# Editing a minibinder against a fungal isochorismatase-like protein

The surface this binder covers is mostly helical: a stretch rich in arginine, proline and histidine, a helix near the end of the chain, and an adjoining acidic loop. It belongs to an isochorismatase-like domain-containing protein from a fungus of uncertain classification, and the sequence may be just one domain. All structures and binding outcomes here are computed rather than measured.

Target: MSIQATPLPQSTAFFLCDIQERFRPHIWQYPHVVATANKMVQASKVLKVPLVVTEHVPKTFGTTAAELDVTTAVCCLSKTKFSMWTDQVKDLVLNKLQSKSAVLFGIESHVCVTQTALDLLRNNIDVYVLADGVSSINKDEVKIALKRLEQAGAIITSSESILFQMMVDSTHEQFKAISKLVKDSKEASAAALETFGPNL

Starting binder, 87 residues: MGEVLDESRYPVRFRFDYTGRPGNQLIFLYDAASDRLKLFVQLKDEPPRQYGEVPAGSALMRALLRITFSRYPERADELLALVERKR

Backbone model:
Amino acid sequence: MSIQATPLPQSTAFFLCDIQERFRPHIWQYPHVVATANKMVQASKVLKVPLVVTEHVPKTFGTTAAELDVTTAVCCLSKTKFSMWTDQVKDLVLNKLQSKSAVLFGIESHVCVTQTALDLLRNNIDVYVLADGVSSINKDEVKIALKRLEQAGAIITSSESILFQMMVDSTHEQFKAISKLVKDSKEASAAALETFGPNL
Amino acid sequence: MGEVLDESRYPVRFRFDYTGRPGNQLIFLYDAASDRLKLFVQLKDEPPRQYGEVPAGSALMRALLRITFSRYPERADELLALVERKR
């Protein structure tokens, strides 16, 4: 884990993992996962951070939740692999974007999120997992996944914390826009942290 | 057939076609007994399934509905008003 590698917007990609319509009634606290993901999708537009989106077998599990405007994503790819680290995503991230860090959120914490995080770490990409943006069908899998990923070298953080870390200081040109986004999301964020905090 | 949703038991029943796809809807049911807004999804011909619930009148309810209806803010305002009228 590199403590010198600041996750600057130009060296970071956001990974939106499989937040799909058919998972909606099955995922523990799905509305909070969507609320955090929406904040990150909006932040990706403001900070000009590439957004990588995958959908696991969308013929079976539906497309990305309609609340999430992924039209500006650099990709929205279907997959059968649990990891988002398909050949197409790998080429995009390593060769085209040349990302140094990744911010990962979505479902399921212990399956697709876990396998994606491990693949990214194996490729020397710093990984930030959003504790307020991941979940599973079985809520008890979430804390197991987060503990495993932290031990593997991923950084477990919150959406608000990573957004301010990426800007570095309050003189950042998008600081006012991100501050407004965070302020407008304050109630949803507090509820998400209250819900997901016990997993840590 | 598993659980059957009886919408007639709820004083506020609100349906929203969030995708423009036939047969796909979000369903919002205010439960006066618990003072909570229950969130359901119905996909195609499948029965509705609950995906969440929030305390009625809460900041959380307002935030989640504003996100859900971000492209149709007047529908969020309509639902919020309907829920408040029945509380």

The binder lays its strands across the target's R22 to P31, while its first helix meets the target's H32, A35, N38 and E187 to A191. Each variant is made from the running best and compared with it. Edited residues are always the binder's, and the partners they touch are the target's.

## V41Y, L43D, Y51E and A63L

On the strands, V41 rests against R24 and P25, L43 against R22, and Y51 against R24 and P31. Helical A63 grazes A188. What comes of two acids and two larger side chains?

Result: Predicted binding is greatly reduced, and the variant has no reliable placement. Acids might seem suited to arginines, but these two probably give up useful nonpolar packing. No single edit can be blamed.

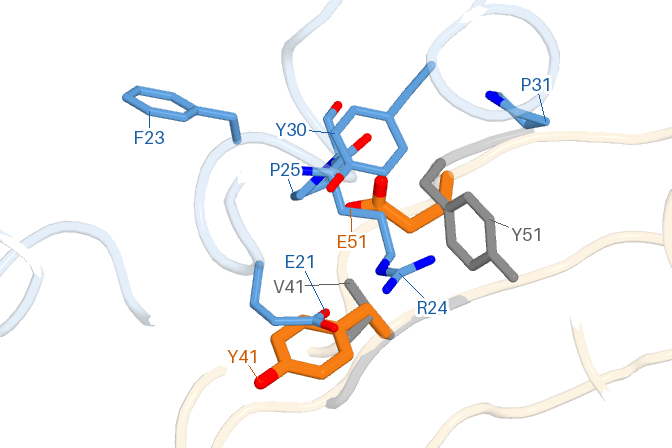
Y51E and V41Y overlaid on the earlier pose near target E21, R24, P25 and P31, with old side chains gray, new ones orange and target residues blue. The close-ups each come from a single predicted structure, whose polar contacts are dashed; the text goes by what most predictions agree on, which may be fewer bonds.

## R21E and Q50K

Loop residue R21 brushes T63, and strand residue Q50 brushes P25. Does charge matter at such light contacts?

Result: The variant ranks worse, with an uncertain pose. The charge reversal may be unwelcome near the target's acidic loop, though Q50K could also contribute.

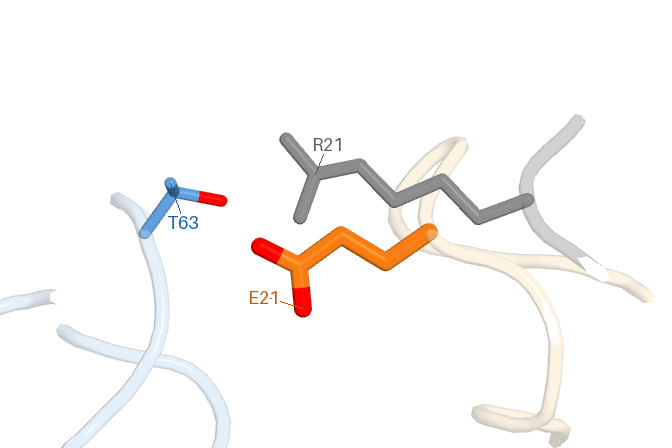
R21E beside target T63.

## L39V, A59K and L60I

L39, on a strand, just reaches P31. In the first helix, A59 lies against E187, and L60 against H32, A188 and A191. How do two modest hydrophobic swaps and a lysine fare?

Result: They come out behind in the prediction, without a dependable pose. Lysine could in principle pair with E187, and the contacts leave the loss unexplained.

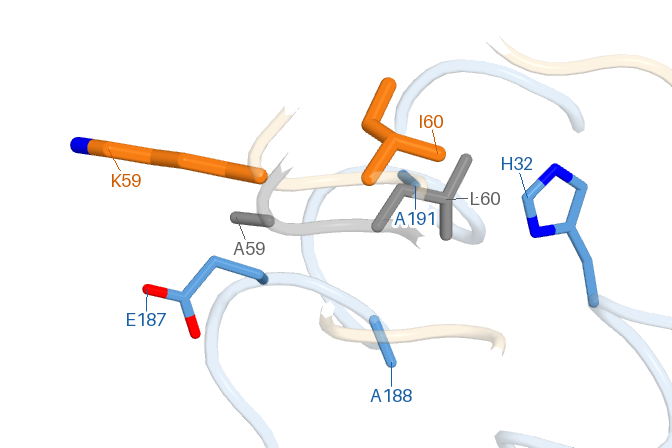
L60I and A59K near target H32, E187, A188 and A191.

## Y18F, G20R, Q50L and L60V

Loop residue Y18 hydrogen-bonds to E21 and leans on E21 and A66, while G20 has no steady partner. Q50 skims P25, and L60 covers H32, A188 and A191. What happens when all four change?

Result: The set is expected to reduce affinity sharply, and its placement is unclear. Phenylalanine lacks tyrosine's hydrogen-bonding hydroxyl, which is one possible cause among several.

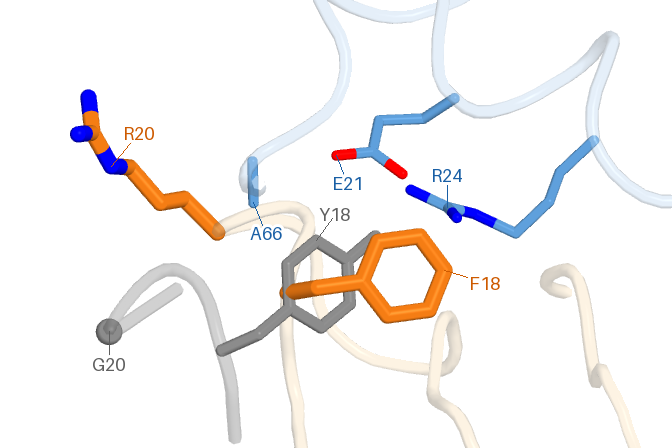
Y18F and G20R near target E21, R24 and A66.

## L43R and Q50Y

L43 sits against R22, and Q50 lies at the fringe of P25. Do an arginine and a ring suit these strand positions?

Result: The pair ranks far worse and has no convincing pose. An arginine facing the target's R22 may be repelled, although its effect cannot be separated from that of Q50Y.

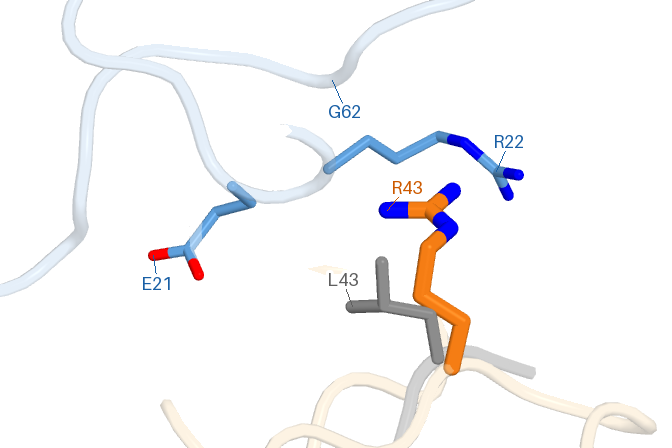
L43R overlaid on the earlier pose near target E21, R22 and G62.

## Y18L, R21Y and E46Q

All three are loop residues: Y18 contacts E21 and A66, R21 grazes T63, and E46 forms a salt bridge with R22. How does the binder respond to less polar loops?

Result: Predicted binding falls steeply, with no settled pose. Leucine cannot make the hydrogen bond and glutamine cannot make the salt bridge, so lost polar pairing is a plausible reason.

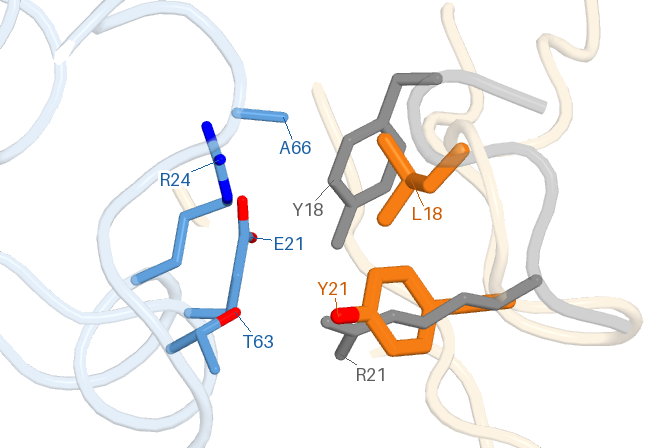
Y18L and R21Y overlaid on the earlier pose near target E21, R24, T63 and A66.

## G20R and L43Y

G20 makes no lasting target contact, and L43 lies along R22. What does enlarging both do?

Result: This is predicted to strengthen binding greatly, and both edits enter the running best. Y43 retains the R22 contact, settles against E21, and hydrogen-bonds to that residue's side chain and backbone. Elsewhere, the binder's I67 leaves the target's E67. R20 finds no steady partner, so the tyrosine is the likelier contributor, though it is not tested alone.

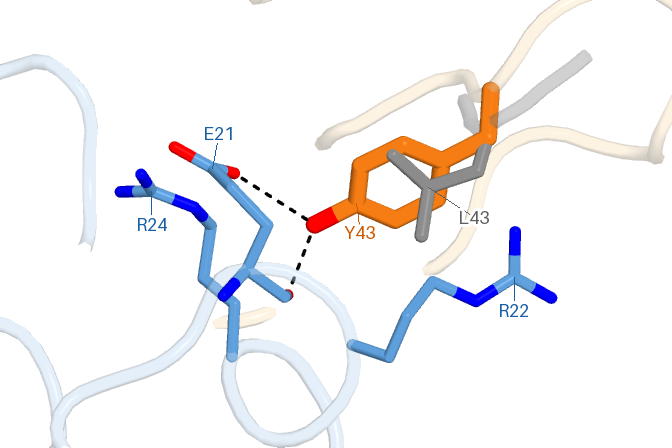
L43Y among target E21, R22 and R24.

## I27V, A32G and V41Y

Strand residue I27 and loop residue A32 have no regular target partners, while V41 touches R24 and P25. What if the first two shrink and the third grows?

Result: Predicted binding is improved, and all three edits carry forward. Y41 spans E21, R22, R24 and P25, and its broader coverage may explain the gain, since V27 and G32 still have no steady contact. The binder's Y43 gives up its E21 contacts, its R21 gains a hydrogen bond to T63, and its I67 returns to E67. V41Y also appears in the first variant, so that loss probably reflects the edits around it.

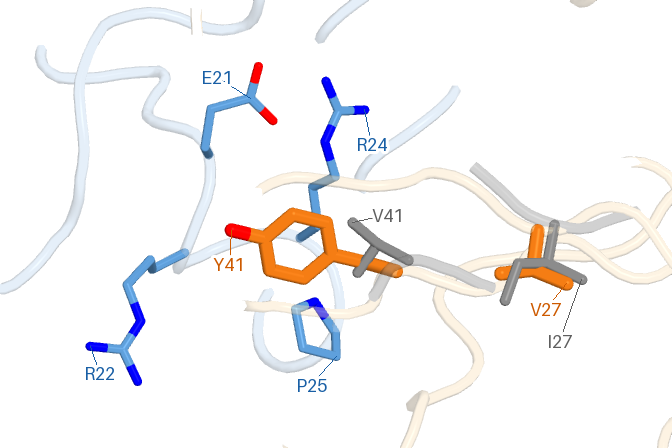
V41Y and I27V, with target E21, R22, R24 and P25.

## L26R and Y51N

Both strand residues press on R24, and Y51 also meets P31. Can polar side chains do their job?

Result: The variant comes out far behind in the prediction, lacking a reliable pose. The likely costs are a positive charge beside the target's R24 and the loss of a ring against P31.

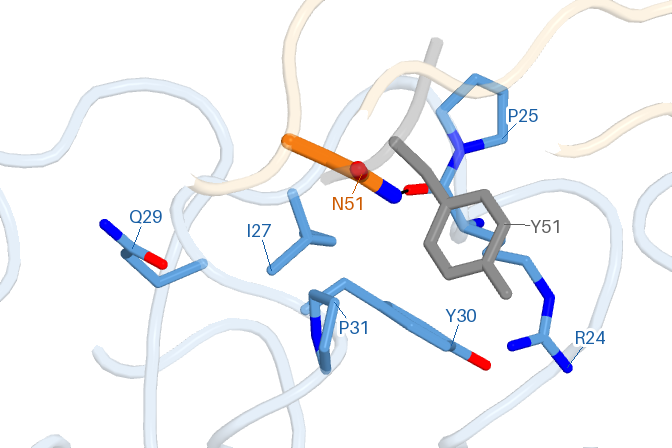
Y51N near target R24, P25, Y30 and P31.

## Y18K, L39V, L64F and R71M

Y18 now rests on A66, and L39 grazes P31. Helical L64 lightly meets P31, A35 and A188, while loop residue R71 forms a salt bridge with D69. How does this scattered set fare?

Result: It is predicted to weaken binding substantially, and its position is uncertain. Losing the ring at 18 or the charge pair at 71 could be responsible, as could crowding by phenylalanine.

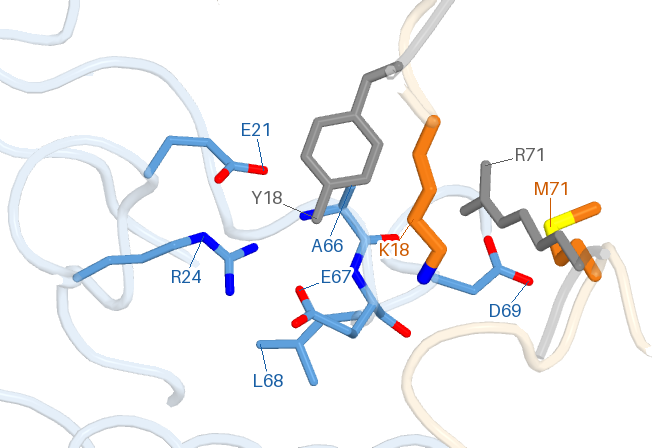
Y18K and R71M overlaid on the earlier pose near target E21, A66 and D69.

## N24S, R49P, A63V and I67K

On the strands, N24 skims E21 and R49 lies against P25. In the helix, A63 skims A188, and I67 nestles against A35, N38 and E67. What follows from editing strands and helix together?

Result: The variant ranks much worse, with no trustworthy placement. Proline can disrupt a strand's backbone hydrogen bonding, and lysine may fit the isoleucine's site poorly, but neither is isolated.

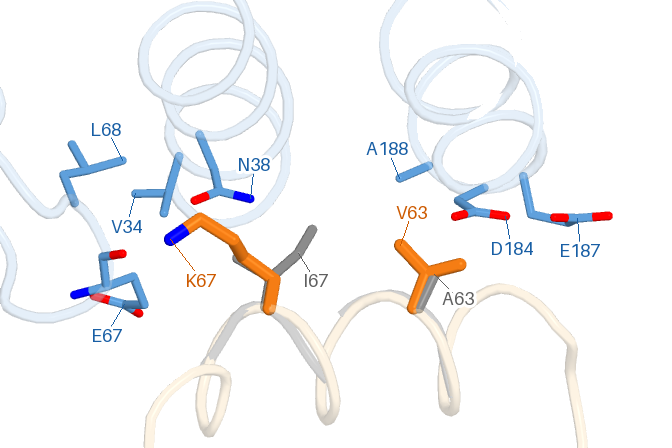
I67K and A63V overlaid on the earlier pose near target N38, E67, E187 and A188.

## L39M, L60V, A76L and K86Y

L39 is at the edge of P31, and L60 now touches A188 and A191. A76 and K86, in the second helix, have no steady partners. What do these four swaps bring?

Result: They are expected to enhance affinity, and all join the running best. M39 still only grazes P31, while L76 and Y86 make no steady contact. V60 keeps just A191, but the binder's A63 now packs against E187 and A188, and its L64 against P31. The smaller valine may let the helix sit closer. L60V is also in an earlier losing set, so any benefit depends on context.

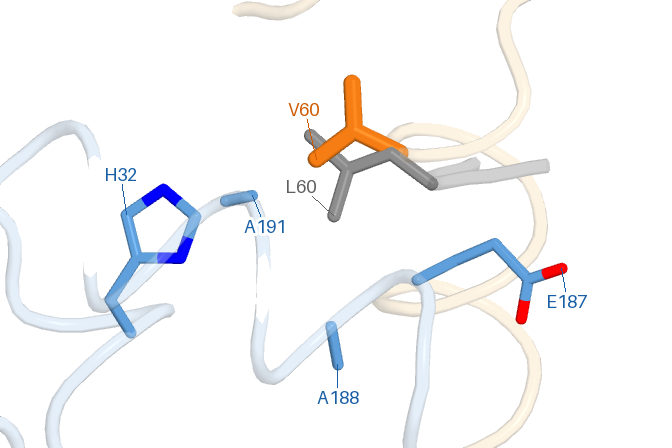
L60V near target H32, E187, A188 and A191.

## R21Y, L26I, Y43F and A63K

R21 hydrogen-bonds to T63, L26 touches R24, Y43 touches R22, and A63 fits against E187 and A188. Is the interface sensitive to these replacements?

Result: Predicted binding is reduced by a wide margin. I26 and F43 keep their partners, but Y21 touches T63 without a hydrogen bond. K63 forms a salt bridge with E187 and loses A188. The helix's contacts also shift: the binder's A59 leaves E187, and its L64 trades P31 and H32 for A192. The bulky lysine may displace the helix, and the new contacts evidently do not offset the losses.

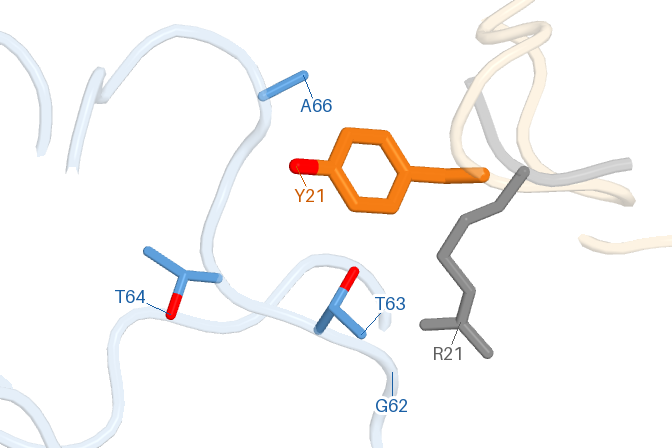
R21Y near target G62, T63, T64 and A66.

## R21A, Y43E, L64E and T68H

R21 bonds to T63, and Y43 lies on R22. In the helix, L64 covers P31 and H32, while T68 touches and hydrogen-bonds to E67. What happens with two acids, an alanine and a histidine?

Result: The variant ranks far worse, and its pose is unresolved. Glutamates probably replace the packing at 43 and 64 poorly, and the other edits put hydrogen bonds at risk.

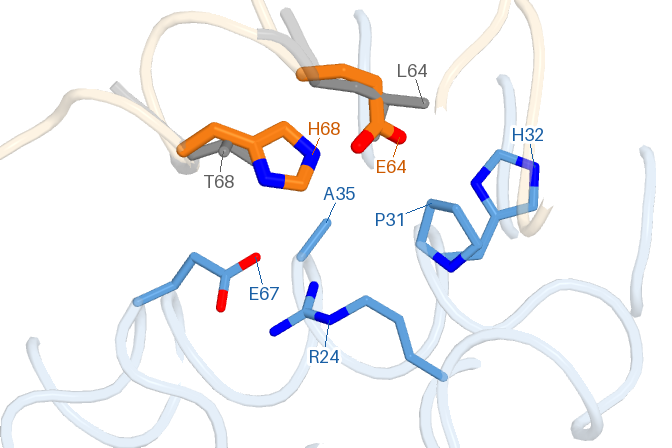
L64E and T68H near target R24, P31, H32, A35 and E67.

## R21T and T68H

R21 and T68 hydrogen-bond to T63 and E67, respectively. Can other polar residues stand in?

Result: The pair is expected to reduce affinity markedly. T21 only brushes T63, and H68 only brushes R24 and E67. The binder's A63 also loses E187, and its L64 loses H32. Both hydrogen bonds disappear, suggesting that reach and geometry matter as much as polarity.

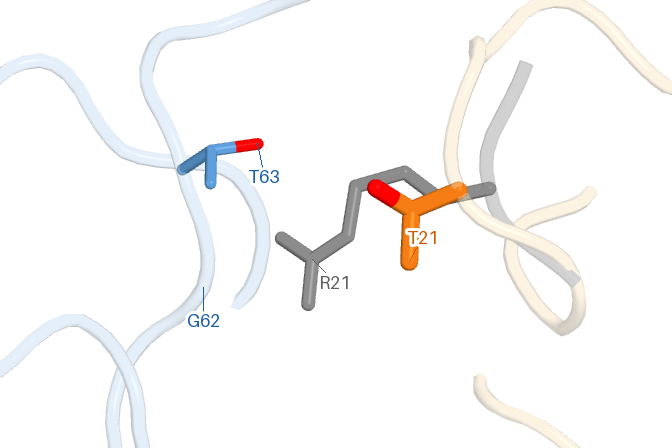
R21T beside target G62 and T63.

## The final design

The overall best carries G20R, I27V, A32G, L39M, V41Y, L43Y, L60V, A76L and K86Y. It ranks far better than the start, and its interface is predicted with confidence.

Final binder: MGEVLDESRYPVRFRFDYTRRPGNQLVFLYDGASDRLKMFYQYKDEPPRQYGEVPAGSAVMRALLRITFSRYPERLDELLALVERYR

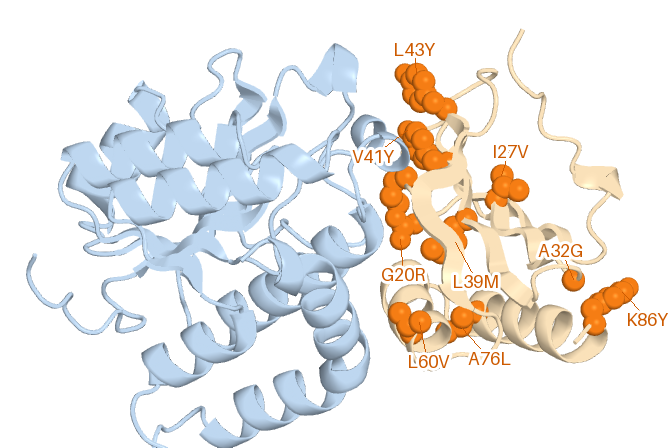
The final complex, with the target pale blue, the binder pale orange and side chains that differ from the start as orange spheres.

## What this target wants

Every edit comes with others, so these preferences are inferences. Over the target's E21 to P31, the predictions favor broad, uncharged side chains: tyrosines at binder positions 18, 41, 43 and 51, supported by L26 and the long side chain of R49. Along the binder's first helix, they favor compact residues at 59, 60 and 63, facing the target's E187 to A191, and aliphatic ones at 64 and 67, facing its P31 to N38.

Around this packing, the predictions favor keeping polar pairs: binder Y18 with target E21 and R24, binder R21 with target T63, binder E46 with target R22, binder T68 with target E67, and binder R71 with target D69. They disfavor variants that replace R21, enlarge A63, put proline in a strand, or add charge at packing positions 26, 43, 51, 64 and 67, even where an opposite charge lies nearby.